Side-chain replacements in a minibinder against UreF

A helical tyrosine, with a broad ring and a polar tip, stood out among the small alanines and threonines of this site on the bacterial urease accessory protein UreF. Hydrophobic side chains made up much of the remaining surface, with glutamates, glutamines and an arginine around them.

The target sequence: MNDSLFPIGGYSHSYGLETYIQKGIIHDAATAERYLKNKLRYTFLYTDLLAVRIAYDAAASKDLKKLDELEDILEASKVPKEIREASQKLGSRFVKTLMGMKSDWDTEIFHQYLEQRRGKSICHPCAYGVFCACENIEKAEALATFLYAQASAAVTNCVKTIPLSQSAGQKLLFSLYPIFEEILKLVESSGEELLCVSSPGFDLRSIQHEQLYSRLYMS

The starting 66-residue binder: DDDDDEEEKKKKSMKEFKFQLAMDVIKPLVKMIAKKGGGGDDEEVAKKIEKLFILLLILLFVILFD

Co-folded model of the target and the binder:
Amino acid sequence: MNDSLFPIGGYSHSYGLETYIQKGIIHDAATAERYLKNKLRYTFLYTDLLAVRIAYDAAASKDLKKLDELEDILEASKVPKEIREASQKLGSRFVKTLMGMKSDWDTEIFHQYLEQRRGKSICHPCAYGVFCACENIEKAEALATFLYAQASAAVTNCVKTIPLSQSAGQKLLFSLYPIFEEILKLVESSGEELLCVSSPGFDLRSIQHEQLYSRLYMS
Amino acid sequence: DDDDDEEEKKKKSMKEFKFQLAMDVIKPLVKMIAKKGGGGDDEEVAKKIEKLFILLLILLFVILFD
């Protein structure tokens, strides 16, 4: 249910891919590309991806209080309840998947983080960031891997819902690559005060893009 | 039934597409590791690639596959 409406663990605050498709605003690879570039650059970067970096750094410094505060901020900032719960389900699923595997990555900080969140929620970006720090995966590699995986998921959703051909989907994924270097540089240099601040900015850019899409659609 | 066969074929094709996209994103990630790994050859680079591959599979399992 939630996957069909909001296929990325992150999500748009005001509109979603499904809404734009129903309105005819997103209807082909070109409109999908513009939507995905803006969502990744202006929303995903300052929500899920920045959360990964903050969680990674907190876990690396064994700052359990920081991890708890980060989770509370993310829970409060994800406005639609269904979208918030979808991110939490992905977090729980990620942790369950890890626990079903070998335990050589199983460190004291990871268990303390899980125990601290007992009876509360765990969102996917935080759990992923903590795990990568515990596994000594380099931060840049952890951030890039998360970004590429989310982009792949977003493209897969576009192929299914617009729809697009699979070959158009592959081209779409490759067309996103040029902005990834910029996104990764920005996430490394962004302060924590930028966390989730872009939600109002994405709403403004969604309005601007809706006007642009309306001109393109009418043309 | 023909409808059952077509639906199963579409599900298989979508699974194959998801794995194709996963392979497409692995290349630049492996290139990033290989560029940095000139000083710590063979075993260290192989371990990093294995960890990254496992990490990507976990992410894709969580996000894309039920």
């Amino acid at each position: 249910m939630n996957d069909s409406l909001f296929p990325i663990g992150g999500y748009s605050h005001s509109y979603g891919l499904e809404t734009y498709i129903q309105k005819g605003i997103i209807h082909d690879a070109a409109t999908a590309e513009r939507y995905l570039k803006n969502k990744l650059r202006y929303t995903f970067l300052y929500t899920d991806l920045l959360a990964v970096r903050i969680a990674y750094d907190a876990a690396a410094s064994k700052d359990l209080k920081k991890l708890d505060e980060l989770e509370d901020i993310l829970e409060a900032s994800k406005v639609p309840k269904e979208i918030r719960e979808a991110s939490q389900k992905l977090g729980s699923r990620f942790v369950k998947t890890l626990m079903g595997m070998k335990s050589d990555w199983d460190t004291e900080i990871f268990h303390q983080y899980l125990e601290q969140r007992r009876g509360k929620s765990i969102c996917h970006p935080c759990a992923y960031g903590v795990f990568c720090a515990c596994e000594n995966i380099e931060k840049a590699e952890a951030l890039a891997t998360f970004l590429y995986a989310q982009a792949s998921a977003a493209v897969t959703n576009c192929v299914k819902t617009i729809p697009l051909s699979q070959s158009a989907g592959q081209k779409l994924l490759f067309s996103l690559y040029p902005i990834f270097e910029e996104i990764l540089k920005l996430v490394e240099s962004s302060g924590e005060e930028l966390l989730c601040v872009s939600s109002p900015g994405f709403d403004l850019r969604s309005i601007q893009h809706e006007q642009l899409y309306s001109r393109l659609y009418m043309s | 039934d023909d409808d059952d066969d077509e639906e199963e074929k579409k599900k298989k094709s979508m699974k194959e597409f998801k794995f194709q996209l996963a392979m497409d994103v692995i290349k630049p990630l492996v290139k990033m590791i290989a560029k940095k790994g000139g000083g710590g050859d063979d075993e260290e680079v192989a371990k990093k690639i294995e960890k990254l591959f496992i990490l990507l599979l976990i992410l894709l399992f969580v996000i894309l596959f039920d």

Binding was never measured; all structures and outcomes here were computed predictions.

The binder's first helix ran from target Q166 past Y148 to E138, and its second laid hydrophobic side chains against target F94, Y128 and A149. Each design made replacements in the baseline, meaning the best binder up to that point.

Editing the binder with L29I and L52Y was predicted to make it bind less strongly. I29, on the first helix, kept leucine's contacts with target A144, T145 and Y148. Y52, on the second, gained hydrogen bonds to target E141 and the E138 backbone, while binder V25 lost target L173. Extra hydrogen bonds did not guarantee improvement, and the baseline stayed.

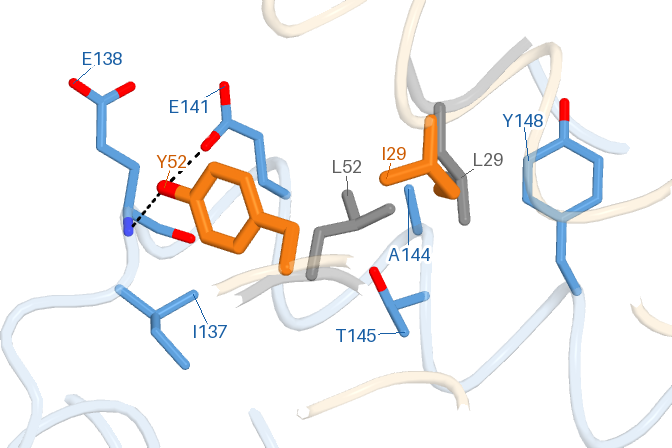
L29I and L52Y near target E138, E141 and Y148, with old side chains gray, new ones orange and target residues blue. Only one of the repeated predictions is pictured each time, with dashes for its possible hydrogen bonds; the discussion ignores those that don't recur across predictions.

K18Q with L55Q weakened predicted binding. Q18 removed a positive charge near target K160, but Q55 traded leucine's contacts with target Y128, F131, C132 and T145 for I137, and binder K51 lost its salt bridge to target E135. A polar amide probably suited that hydrophobic patch poorly.

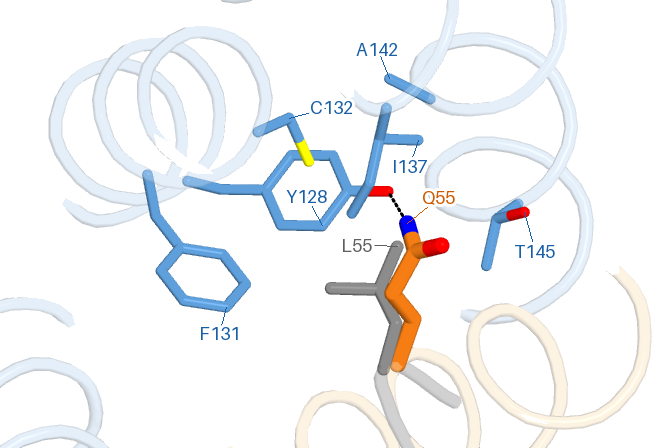
L55Q beside target Y128, F131, C132 and I137.

The V25T design, built from the baseline, was predicted to be the stronger binder and was carried forward. Valine had touched target Y148 and L173; threonine kept Y148 and hydrogen-bonded to S152. Binder L60 also settled against target S152 and A153. Threonine has nearly valine's shape, so it plausibly added a polar partner with little disruption.

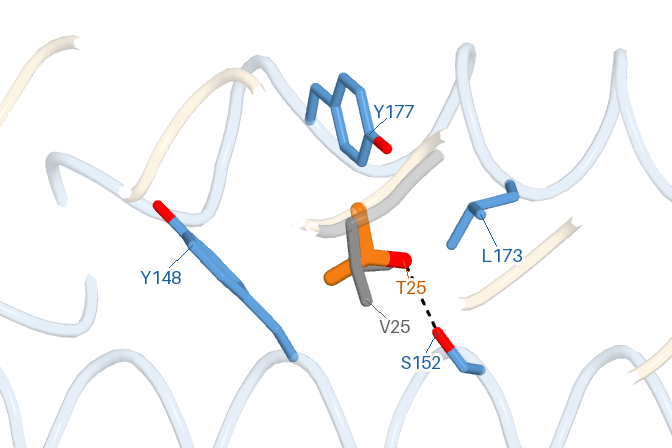
V25T with target Y148, S152 and L173.

With L55I and I63L, modelled engagement of the target remained about the same. I55 held target Y128 and F131 while exchanging T145 for I137. L63 added target Q150 to H124, A149 and A153. Both replacements preserved size and hydrophobicity, perhaps explaining the tolerance, and the baseline stood.

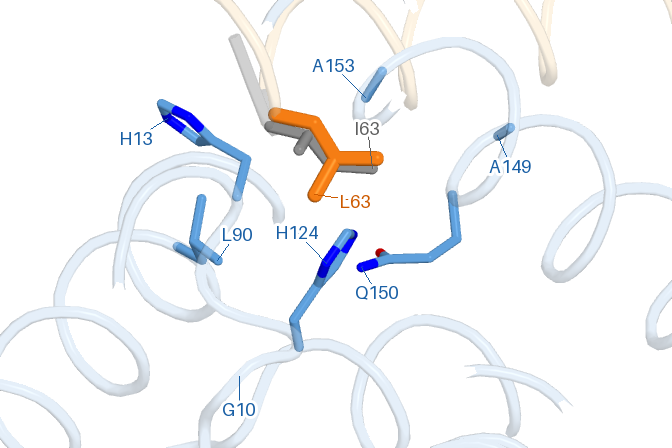
I63L among target H124, A149, Q150 and A153.

The M32F and K51A design, set against the baseline, was a weaker binder in the prediction. F32 kept target A140 and A144 and swapped E141 for L184. A51 lost everything lysine had supplied: a salt bridge to target E135, a hydrogen bond to its backbone and contact with I137. That seemed the likelier cost, though neither replacement was tested alone.

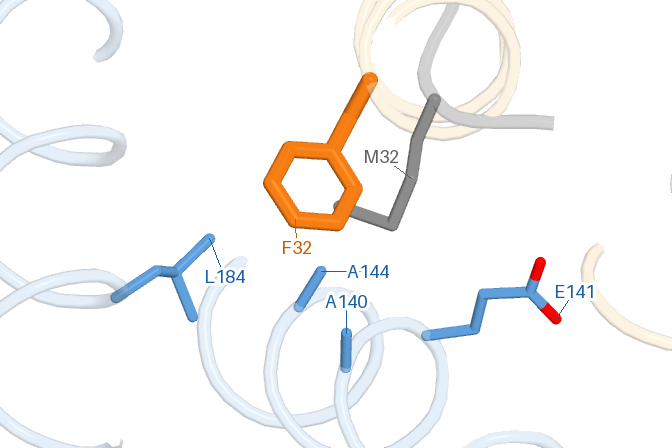
M32F near target A140, E141, A144 and L184.

Given L56V and L64Y, the binder was expected to bind less strongly. The shorter V56 lost target A149 and only grazed T145. Y64 retained target A153 and T156 and added a hydrogen bond to T156, while binder T25 lost its bond to target S152. Valine may have lacked the reach to meet a small alanine.

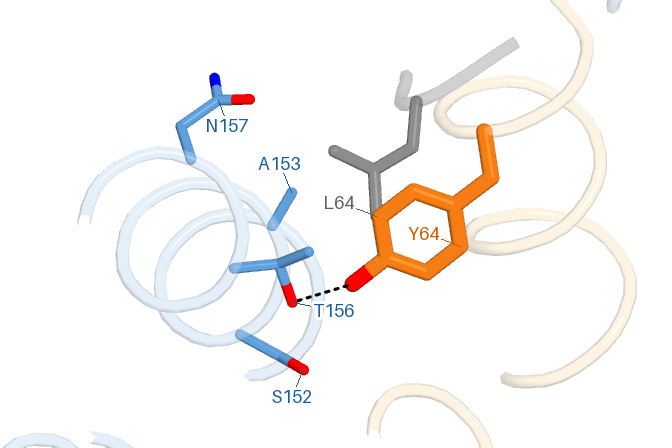
L64Y beside target S152, A153 and T156.

Pairing G37N with L64Y strengthened predicted binding, and both entered the baseline. Y64 again hydrogen-bonded to target T156, and the bond from binder T25 to target S152 again disappeared, which pointed to L56V as the previous design's problem. Binder position 37 made no lasting target contact before or after. Asparagine might have restrained the backbone more than glycine, but the credit could not be divided.

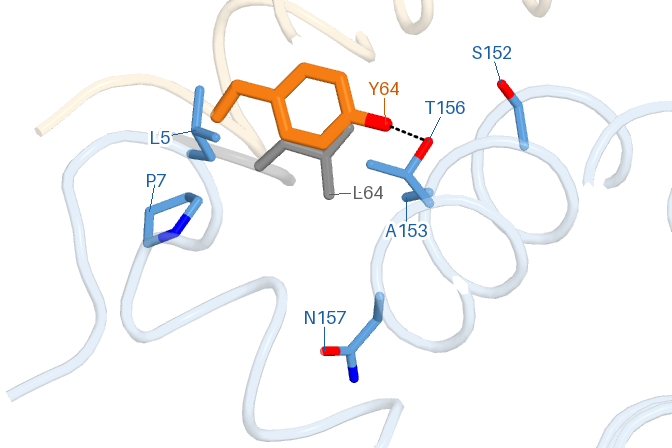
L64Y with target S152, A153, T156 and N157.

Built on that baseline, the L21F design was predicted to be a far weaker binder. The ring kept leucine's contacts with target S152, V155, Q170 and L173 and added G169. However, binder F17 lost target G169, binder K18 lost target T156, and binder S13 lost a hydrogen bond to target Q166. The extra bulk apparently displaced its neighbours along the first helix.

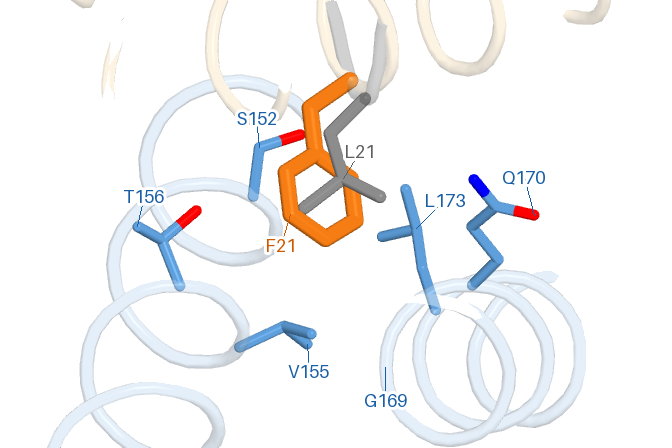
L21F among target V155, G169, Q170 and L173.

With L29F and K36R, computed engagement of the target waned. F29 touched target T145 as well as Y148, but R36 gave up lysine's salt bridge to target E138. Farther along the helix, hydrogen bonds to target Q166 and Y177 were lost, suggesting a shift in its seating.

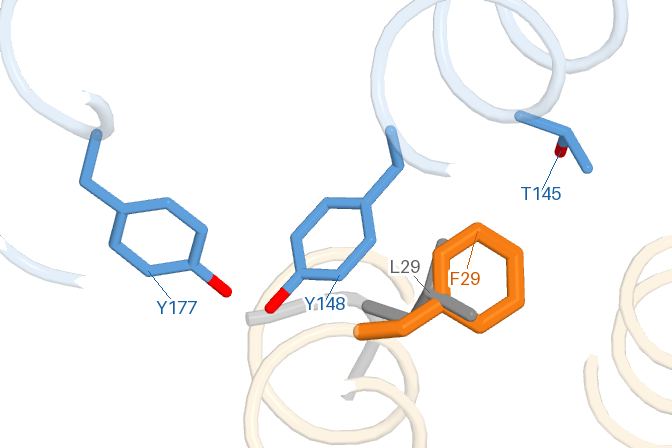
L29F near target T145, Y148 and Y177, with the old binder overlaid on the new pose.

L29F alone, compared with the baseline, gave a far weaker predicted binder. Phenylalanine added target A144 and T145, yet binder P28 lost target Y148, and binder M32 lost target E141 and A144. In this sequence, the ring seemed to gain its contacts at its neighbours' expense.

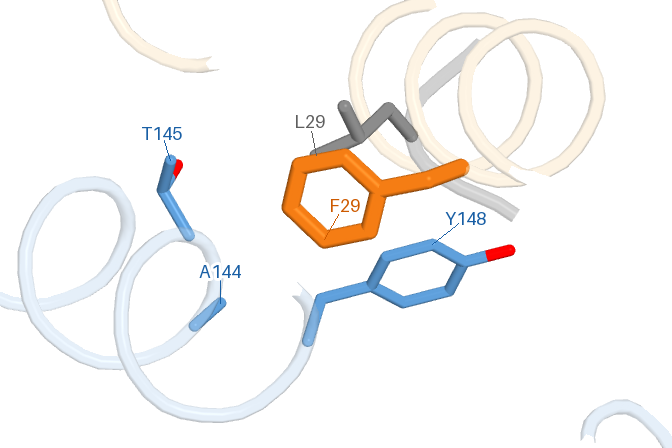
L29F against target A144, T145 and Y148, with the old binder overlaid on the new pose.

Edited by L55V, the binder was predicted to hold the target less strongly. Leucine had spanned target Y128, F131 and T145, whereas valine reached only Y128. Alongside the glutamine and isoleucine designs, this suggested that the patch needed both hydrophobicity and sufficient size.

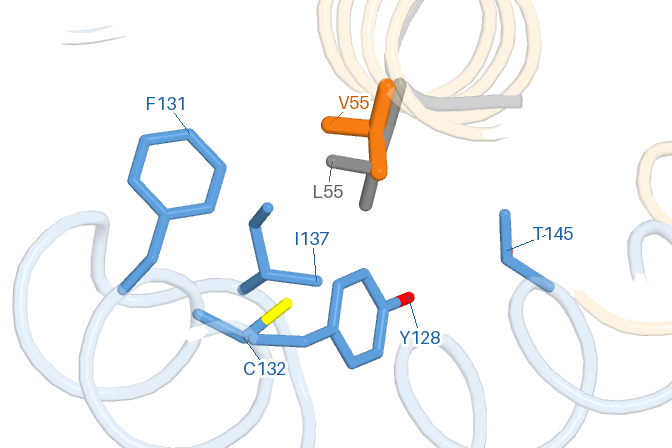
L55V beside target Y128, F131 and T145.

P28A together with I63L strengthened modelled binding and became the baseline. A28 kept proline's contacts with target Y148 and Y177. L63 reached target L90, H124, A149, Q150 and A153, where isoleucine had touched only A153 in the outgoing baseline. Binder T25 also regained its bond to target S152. Since I63L had appeared in a neutral pair, removing a helix-distorting proline may have mattered, although neither replacement was isolated.

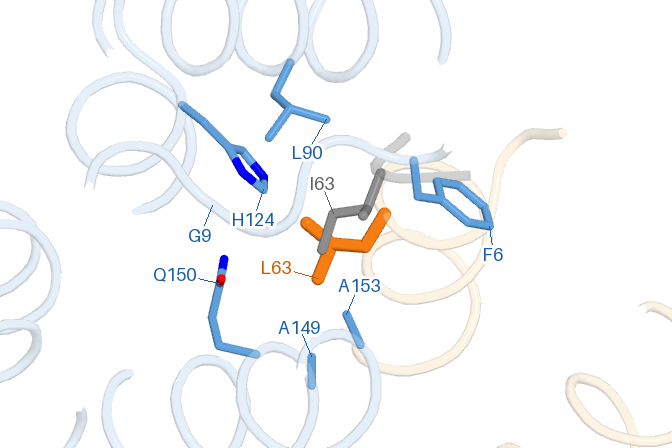
I63L among target L90, H124, A149, Q150 and A153.

The V62I and Y64L design was predicted to be neither stronger nor weaker, so the baseline stayed. I62 still met target L90, R93 and F94 but lost a backbone hydrogen bond to R93. L64 kept target A153, giving up T156 and tyrosine's hydrogen bond, which by then went to S152. The tyrosine therefore looked dispensable.

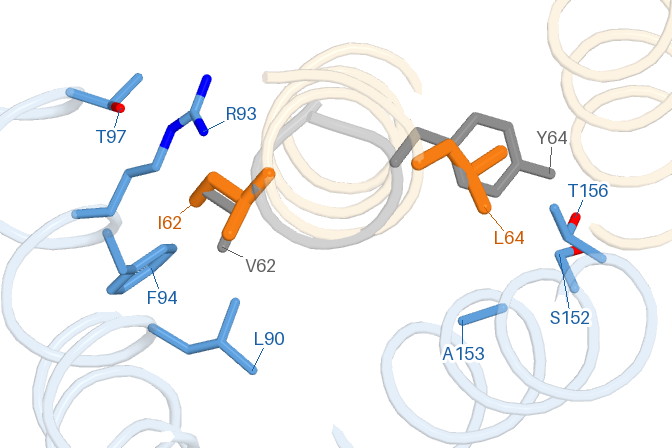
V62I and Y64L with target R93, F94, S152 and A153.

After D1S and D66N, predicted engagement persisted essentially unchanged, and neither was kept. Binder position 1 had no stable target contact either way, while N66 picked up the target's D3. These terminal charges probably contributed little.

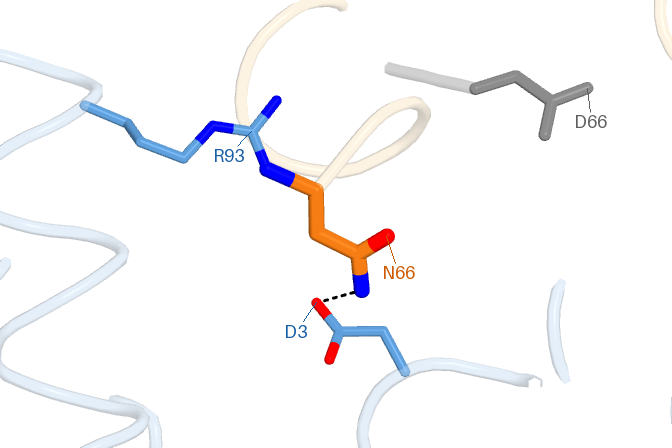
D66N near target D3 and R93, with the old binder overlaid on the new pose.

The S13E, L29F and Y64L design, set against the baseline, was a stronger predicted binder, and all three were carried forward. E13 kept the backbone hydrogen bond to target Q166 but lost serine's additional one. F29 added target A144 to T145 and Y148, binder M32 gained target Y148, and L64 again touched only target A153. The earlier L29F designs had proline at binder position 28, so alanine there may have let the helix accommodate the ring. The accompanying replacements could also have been responsible, and the contacts did not settle it.

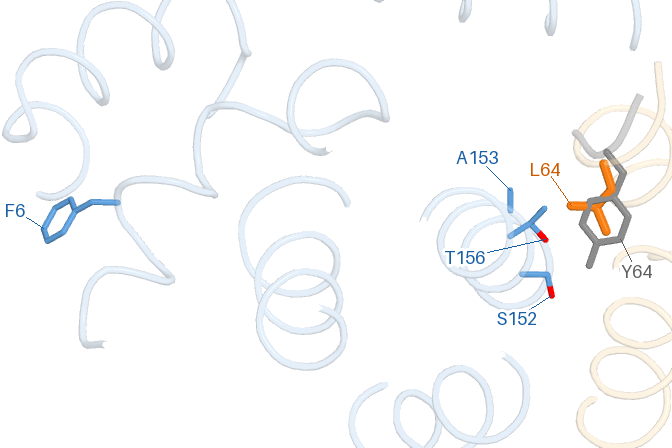
Y64L beside target S152, A153 and T156.

With D24N and F61K, the binder was expected to bind about as strongly, leaving the baseline in place. N24 preserved the hydrogen bond to target Q170 but lost F174, and K61 gave up phenylalanine's contact with target T97. The bond apparently needed no negative charge, and the ring seemed to add little.

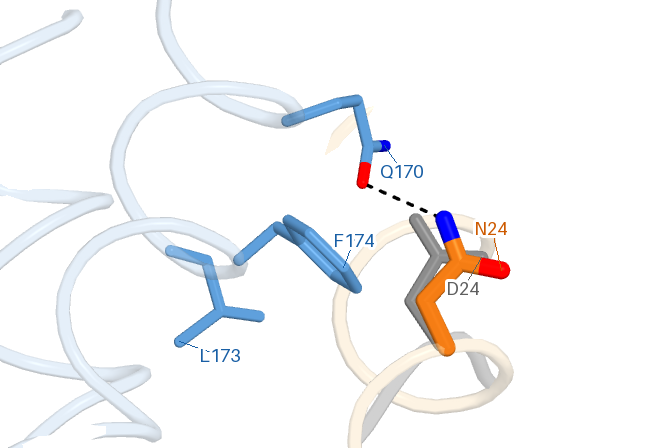
D24N near target Q170, L173 and F174.

K36R plus V62L left predicted binding much as it was, and neither was adopted. Lysine had no stable target contact in this baseline, whereas R36 formed salt bridges with target E138 and E141. L62 added target L90 but lost the backbone bond to R93, and the second helix lost target T97, L98 and C132. Gains and losses may have cancelled.

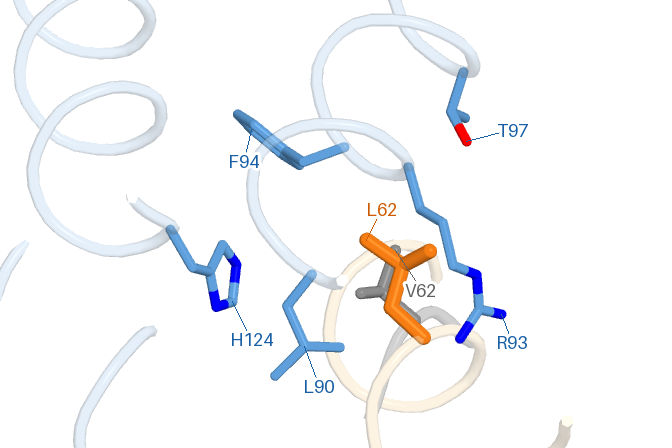
V62L among target L90, R93 and F94.

The M32Y, L63M and D66Y design, built from the same baseline, was computed to be neither stronger nor weaker and was set aside. Y32 added target A144 to Y148, M63 kept leucine's partners except target L90, and Y66 leaned on target R93, which aspartate had only brushed. Binder V62 and F65 lost their backbone bonds to that arginine, possibly offsetting the new packing.

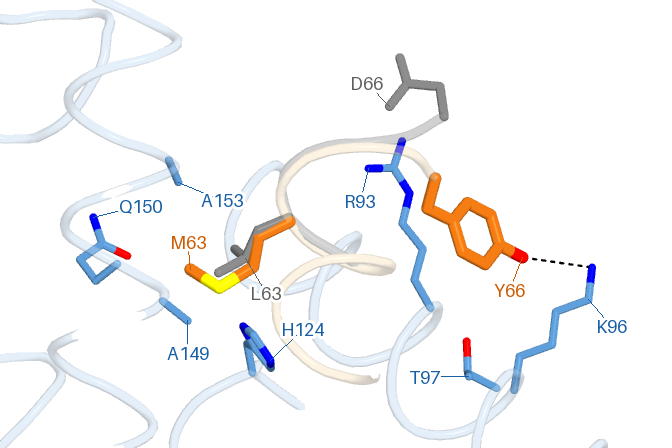
L63M and D66Y with target R93, H124, A149 and Q150.

The best design overall was the baseline established by S13E, L29F and Y64L. It differed from the start by S13E, V25T, P28A, L29F, G37N and I63L, and was predicted to bind far better, with a confidently modelled interface.

Its sequence: DDDDDEEEKKKKEMKEFKFQLAMDTIKAFVKMIAKKNGGGDDEEVAKKIEKLFILLLILLFVLLFD

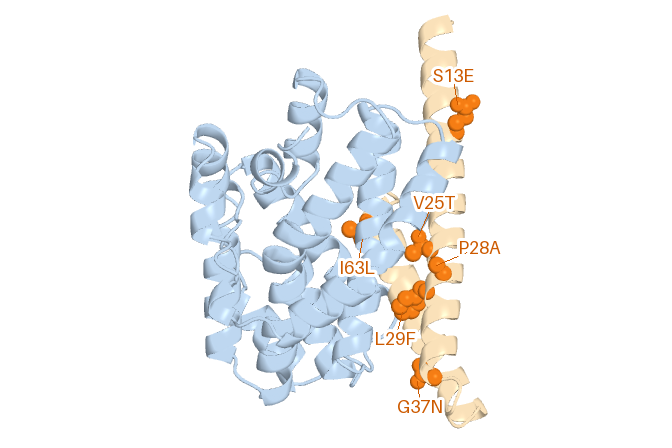
The final complex, with the target pale blue, the binder pale orange and side chains that differ from the start as orange spheres.

The predictions favored a hydrophobic second helix with enough reach: binder L55 against target Y128 and F131, binder L56 and L59 over target T145 and A149, binder I58 and V62 on target F94, and binder L63 by target H124 and A153. Shortening position 55 hurt, as did pairs that made it polar or shortened position 56.

On the first helix, they favored leucine over phenylalanine at 21 and a small hydroxyl-bearing threonine at 25, beside target S152. Binder F17 covered target V159, and either aspartate or asparagine at 24 served target Q170. Near target Y148, phenylalanine at 29 appeared in an improved design only with alanine at 28 and other changes, and was best avoided beside proline. At the edges, the predictions supported keeping binder K51 near target E135, while extra salt bridges and terminal replacements brought no clear gain. Above all, they disfavored bulk that won contacts for one residue while pulling its neighbours off the target.